# Designing a minibinder for a Desulfococcus protein

The target is a fibronectin type III domain-containing protein from Desulfococcus.

Target sequence: MKGSRRWIGLLFTAWVLTAGCGVKAPPVPPSRLPPAAVTDLTGAVAGDVLELTWGIPAVGDDAGEADGFAVYRAKTPVEEAECRDCPLIFHRIAQVSITPSLRQNGRMTFSDPLENGYRYHYKLRSYDVFGAAGDDSNTFTVDY

Starting binder: PPYEYWLMNLDSEQRRRIADYLERYLERRRRRRRNDGDDDEDDYEDYLYERMLRYLRYLMENQ

Folding the sequences together gives this model.
């Protein structure tokens, strides 16, 4: 019964997208577009802290204005990280709002403490002020 | 309108964030009209957003 299991998976995916967008969403916002995905997520390690940085996606004809970002992390012991077919388990670890000063010059930051012996994967999801989410960013990976 | 009940249930920070969003959105629309000429297809949506912003400012001043 391939349809029922695929529908369950599709419902999970749709629910996750709407949960990022839909908690307390307004009644029918006008035809607005979700924010664009971040494409430039990167990081640098200083001591035992990772500093992630990324640009605020531009507003345009194809993308609405972001209000903030959800930060997702997957964490795998390095000795187990060789399993290329194993799915990564991402958890939302933070929500980072855009401040007025950052809208003008556009670089967001987030710091995350690292434990030795793990491979970390990070991705973001942009959201607008009404809770609509865009697609996932690129993934940034670091061993520590 | 149903958006008024939704806005009344928001806290002050969320009202501020929405008001600032609407101000930026409407300013971008005004610039587009001046630069690109007449664009009638979104006039009703802009009218609704202007009303939302006016109502939000009222709520924020009376909080």

All structures and binding effects described here come from model predictions, and none is an experimental finding.

## Helix 2 and its target neighbors

Q: Step 1 takes the starting binder as the reference, the design to beat. What does R17->G in helix 2 do?

A: It is computed to be strongly unfavorable. Binder R17 forms a salt bridge with target D67 and hydrogen bonds to the backbone of target D67 and I98. Glycine has no side chain to do either job and also tends to loosen helices. Either effect could explain why the variant cannot be placed reliably on the target.

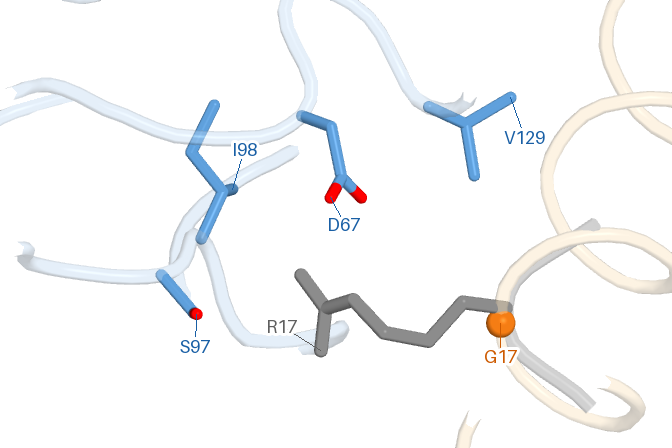
R17->G is overlaid on the reference pose, with the old side chain in gray, the new residue in orange and target D67, S97, I98 and V129 in blue. In every panel, a dashed line is a polar contact in that particular model; a bond that most other predictions lack is treated as absent in the text.

Q: Step 2 moves one turn along the helix. How does Y21->K fare?

A: The variant is a far poorer predicted binder, with no dependable binding position. Binder Y21 rests against target E65, V129 and F130. Lysine could in principle pair with the glutamate, but a flexible, charged chain is probably a poor substitute for a ring beside those hydrophobic residues.

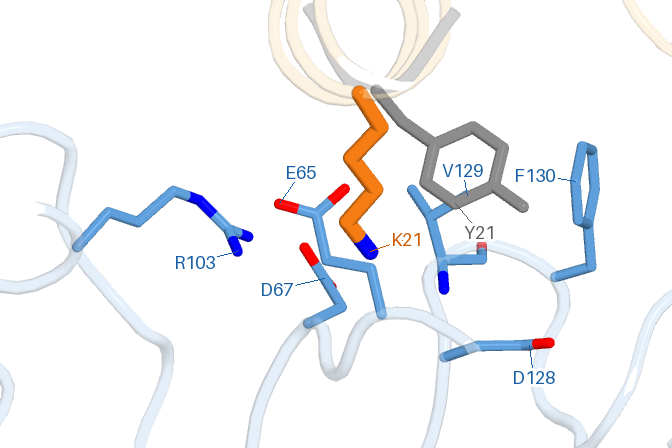
Y21->K is overlaid on the reference pose near target E65, V129 and F130.

Q: What about Y21->H, at the same position, in step 3?

A: The calculation favors it, and this design becomes the reference. The binder shifts, and its H21 hydrogen bonds to target E65 while staying against V129, though it no longer touches F130. Histidine may suit this partly polar, partly hydrophobic spot because it offers a compact ring with hydrogen-bonding nitrogens.

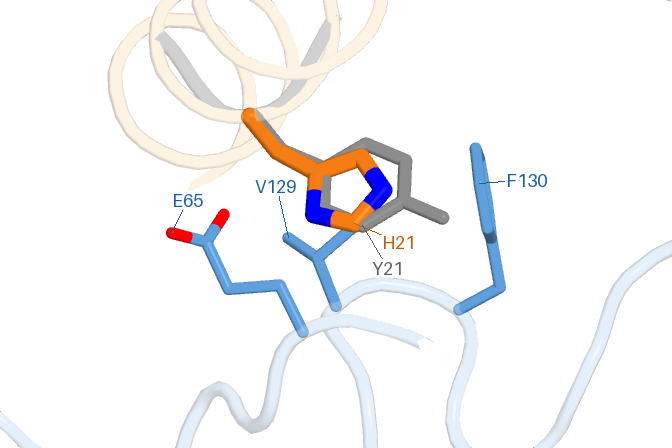
Y21->H is shown with target E65, V129 and F130, the old binder overlaid on the new pose.

Q: Step 4 combines R24->Q and R28->E in helix 2 with Y47->F and L48->S in helix 3. What follows?

A: The set is strongly disfavored by the calculation, which finds no trustworthy pose. In the reference, binder R24 and R28 both form salt bridges with target E65, while binder Y47 and L48 have no steady target partner. Removing one positive charge and reversing another beside a glutamate is a plausible cause, although no change is tested alone.

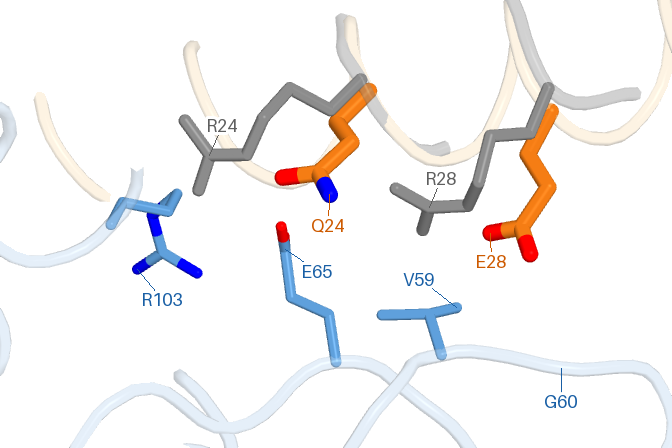
R24->Q and R28->E are overlaid on the reference pose near target V59, E65 and R103.

Q: How does step 5 fare, with M8->A in helix 1, I18->L in helix 2, and D40->S and L48->H in helix 3?

A: It gives a much poorer predicted binder whose placement is uncertain. Of these binder residues, only I18 consistently touches the target, at V129 and F130. Leucine branches differently and may fit that patch less well, but the other changes could also disturb the binder's own fold.

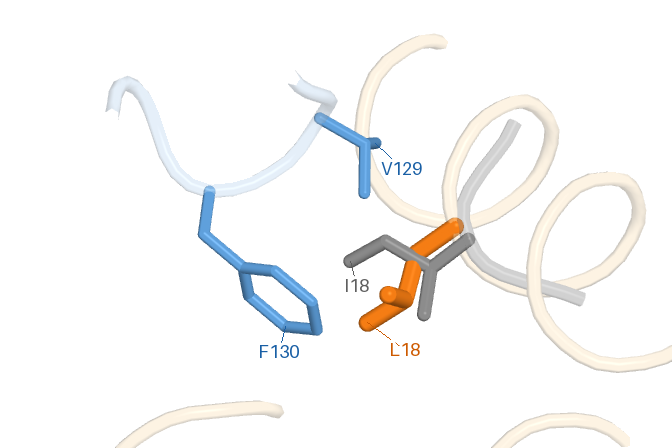
I18->L is shown with target V129 and F130.

## The flanking helices and the proline-rich loop

Q: Step 6 makes E45->Y in helix 3. What is the effect?

A: On this reference, it is computed to be highly unfavorable. Binder E45 lies against target R32, and tyrosine replaces its negative charge with a bulky ring. That ring may be hard to accommodate as this binder sits, but without a reliable pose the contacts cannot settle the cause.

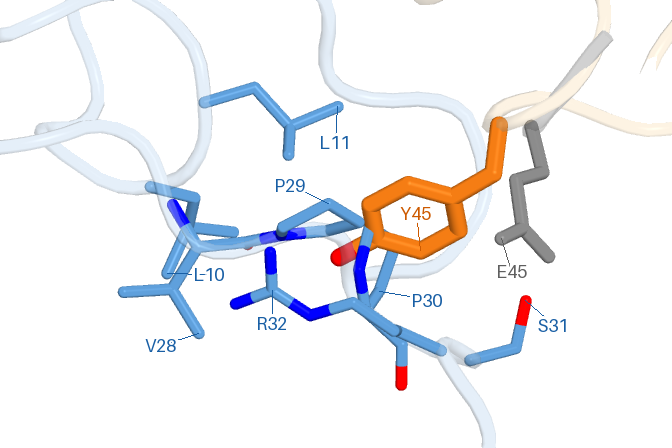
E45->Y is overlaid on the reference pose near target P29, P30, S31 and R32.

Q: What does N9->L in helix 1 do in step 7?

A: Predicted binding is about the same, so the reference keeps N9. The pose shifts, but neither asparagine nor leucine holds a lasting contact with the target. The added hydrophobic surface apparently finds no partner.

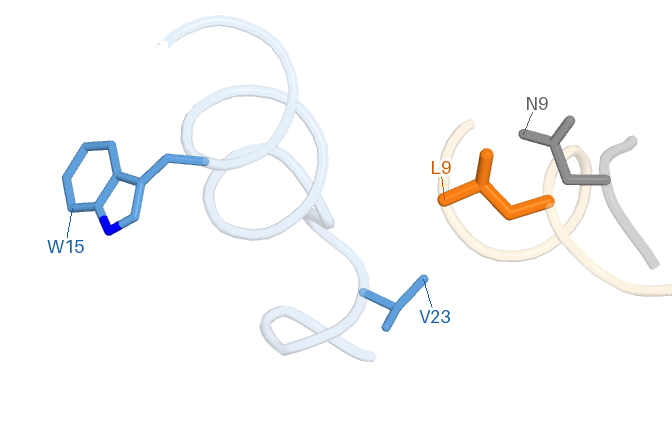
N9->L is shown with target W15 and V23.

Q: Step 8 joins R17->A in helix 2 to E41->K, Y49->I and R51->M in helix 3. How does it compare?

A: The calculation strongly disfavors it and yields no convincing complex. Alanine cannot reproduce the bonds from binder R17 to target D67 and I98, and the binder's Y49 ring, which lies against target P29, is also gone. Binder E41 and R51 have no steady target contacts to lose. The result agrees with step 1, though it cannot be assigned to position 17 alone.

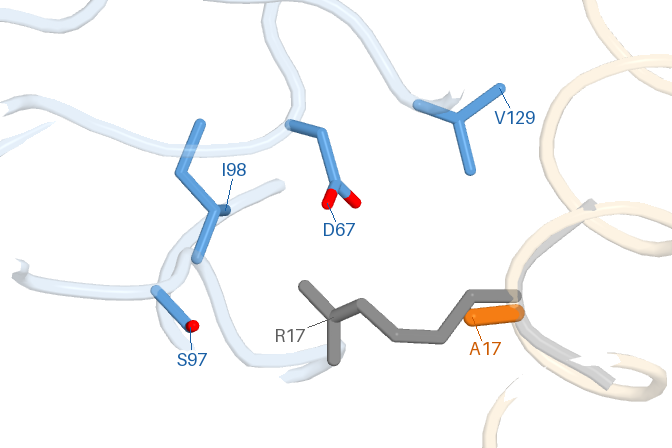
R17->A is overlaid on the reference pose near target D67, S97, I98 and V129.

Q: Step 9 makes P2->F in the opening loop, with W6->L, R28->I and E45->S in helices 1, 2 and 3, respectively. What happens?

A: This is a far poorer predicted binder, with no well-defined pose. In the reference, binder W6 covers target P26, P27 and F130, binder R28 touches target V59 and pairs with E65, and binder E45 meets target R32. Binder P2 has no regular partner. Losing aromatic packing and a salt bridge together is a likely cause, but their shares are unknown.

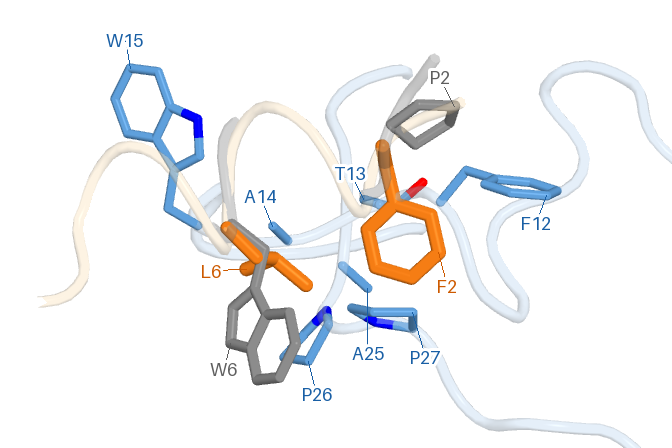
W6->L and P2->F are overlaid on the reference pose near target W15, A25, P26 and P27.

Q: Step 10 makes W6->Y in helix 1, L10->Q in the following loop, and K31 and R35 are introduced in helix 2 by R31->K and N35->R. What is the result?

A: The combination is computed to be favorable, and all four changes enter the reference. The binder repositions, and its Y6 keeps target P27 and F130 while exchanging P26 for V28 and P29. Binder Q14 also gains a hydrogen bond to the backbone of target V129. The other changed positions lack steady target contacts before and after, which makes Y6 a candidate explanation without isolating it.

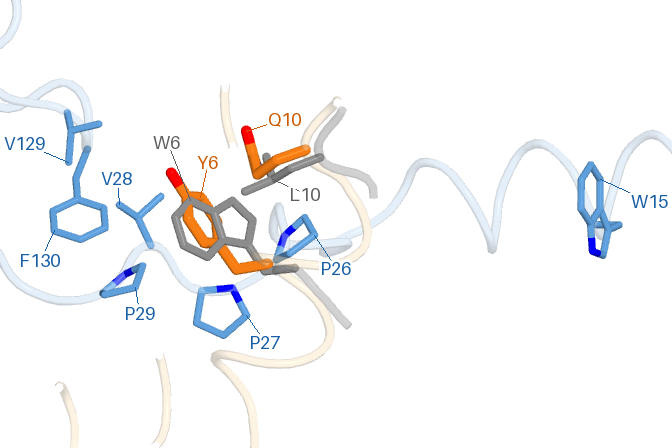
W6->Y and L10->Q are shown with target P26 through P29, V129 and F130.

## Charged and aromatic contacts of helices 1 and 2

Q: In step 11, how does R24->Y in helix 2 fare?

A: It is heavily disfavored by the calculation, leaving the binder's position unresolved. Binder R24 lies against target E65 and R103, forming a salt bridge with the former despite the latter's like charge. Tyrosine would remove that repulsion but also the salt bridge. The attraction may matter more, or the rigid ring may not fit.

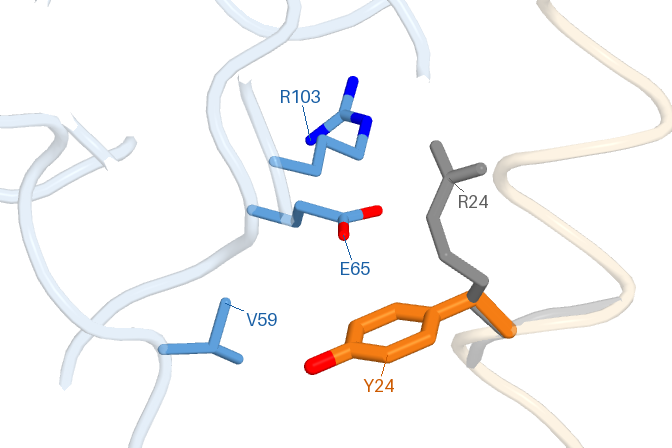
R24->Y is overlaid on the reference pose near target V59, E65 and R103.

Q: Step 12 returns to helix 1 with Y6->L. What does it do?

A: It makes a poorer predicted binder, so Y6 stays. The tyrosine spans target P27, V28, P29 and F130, whereas leucine only grazes P27. Aromatic faces pack well against proline rings, which may be why both tryptophan and tyrosine engage this loop more fully than leucine.

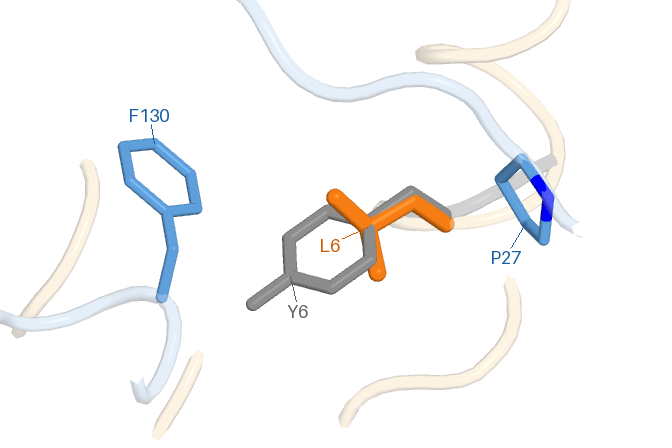
Y6->L is shown with target P27 and F130, the old binder overlaid on the new pose.

Q: What comes of R32->Q, late in the binder's helix 2, in step 13?

A: The change is computed to be roughly neutral and is not carried forward. Binder R32 forms a salt bridge with target D61, while glutamine makes no persistent contact. This bridge seems to contribute little, perhaps because water competes for the charges or nearby binder R35 can compensate.

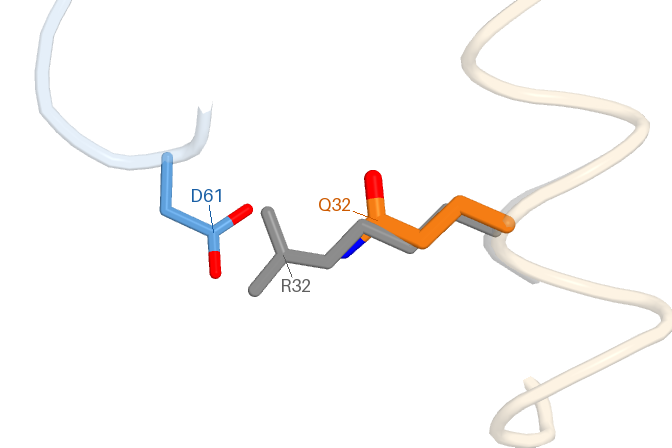
Binder R32->Q is shown with target D61.

## Along the target loop from P26 to R32

Q: Step 14 repeats E45->Y in helix 3, now on the current reference. What is the outcome?

A: It is a far better predicted binder and becomes the reference. Binder E45 gives up a salt bridge with target R32, and Y45 instead lies along target P30, S31 and R32. Binder Y3 also gains contacts with target P27, V28 and P29.

The same change is strongly disfavored in step 6, and the two backgrounds differ only by the changes of step 10. The shift in pose that accompanies those changes may let the ring settle against the loop.

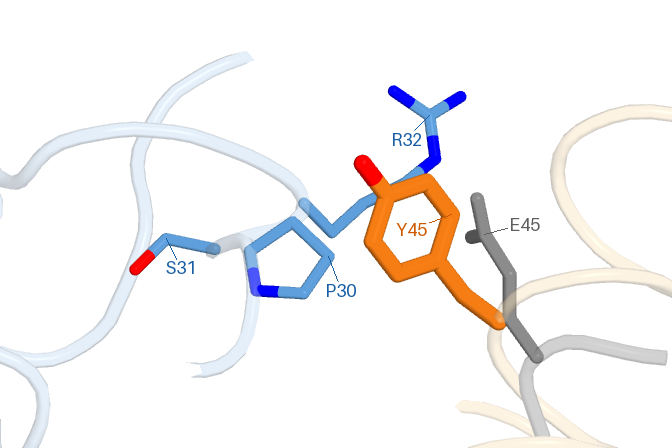
E45->Y is shown with target P30, S31 and R32.

Q: How does Y45->Q, at the same position, compare in step 15?

A: The calculation disfavors it, and Y45 is retained. Glutamine still touches target R32 but loses P30 and S31, and binder Y3 loses its contacts with target P27 through P29. This suggests that, in this background, the ring supports packing along the loop beyond its own reach.

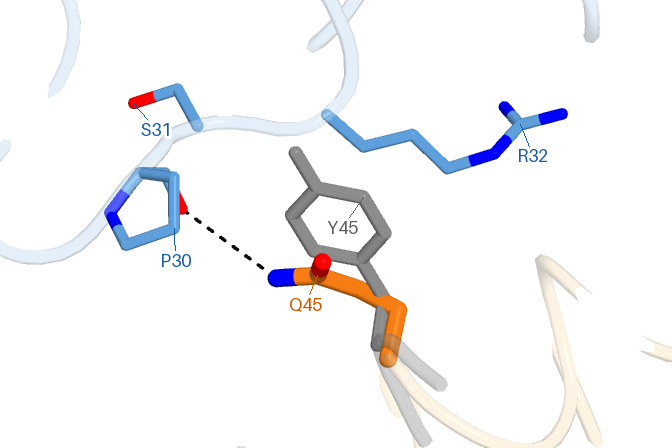
Y45->Q is shown with target P30, S31 and R32.

Q: Step 16 makes Y5->M in helix 1. What is its effect?

A: Computed binding is essentially unchanged, and the reference keeps Y5. Both side chains rest on target P26, so this contact appears to need nonpolar surface without requiring a ring.

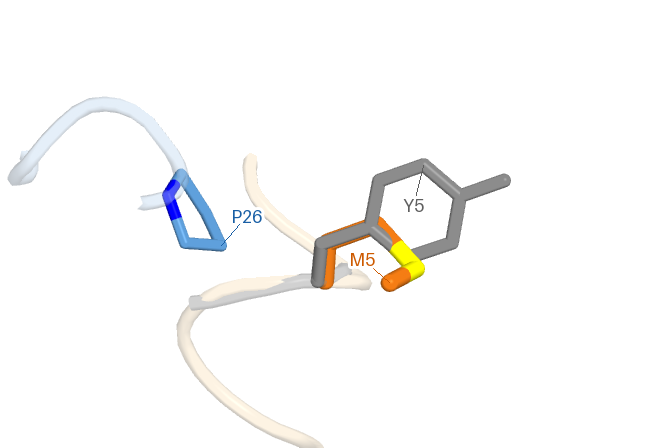
Y5->M is shown with target P26.

## The whole interface

The best design is the one from step 14, a far better predicted binder than the start, with a confidently modelled interface. It carries W6->Y, L10->Q, Y21->H, R31->K, N35->R and E45->Y.

Final binder: PPYEYYLMNQDSEQRRRIADHLERYLERRRKRRRRDGDDDEDDYYDYLYERMLRYLRYLMENQ

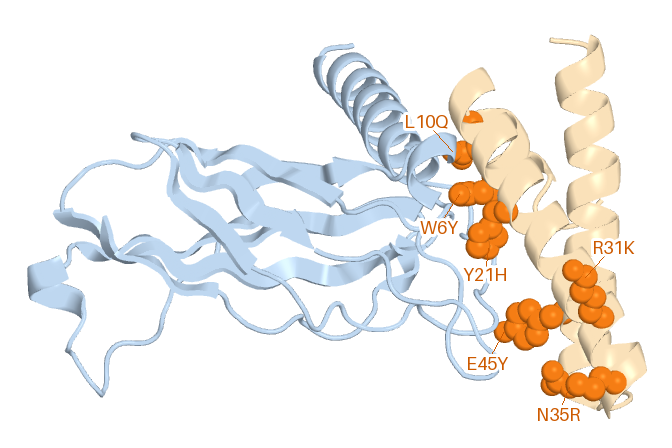
The final complex has the target in pale blue and the binder in pale orange, with side chains that differ from the start as orange spheres.

Along helix 2, the predictions favor arginines facing the target's acidic residues: binder R17 at target D67 and the nearby backbone, and binder R24 and R28 at target E65. Single changes support R17 and R24, while R28 is altered only in combinations. At binder position 21 they favor a ring that can hydrogen bond to target E65, with histidine ahead of tyrosine.

Elsewhere, the predictions favor broad packing. Binder I18, L22, Y49 and M52 gather around target F130, while binder Y3, Y6 and Y45 line the proline-rich loop and Y49 hydrogen bonds to its backbone. Of these, only positions 6 and 45 are tested singly, and the advantage of Y45 appears only after the changes of step 10.

The calculations tolerate the substitutions tried at binder positions 5, 9 and 32. They argue against removing the arginines that face target D67 and E65, placing lysine at binder position 21, or trading the binder's established rings at 6 and 45 for smaller side chains that cover less of the loop.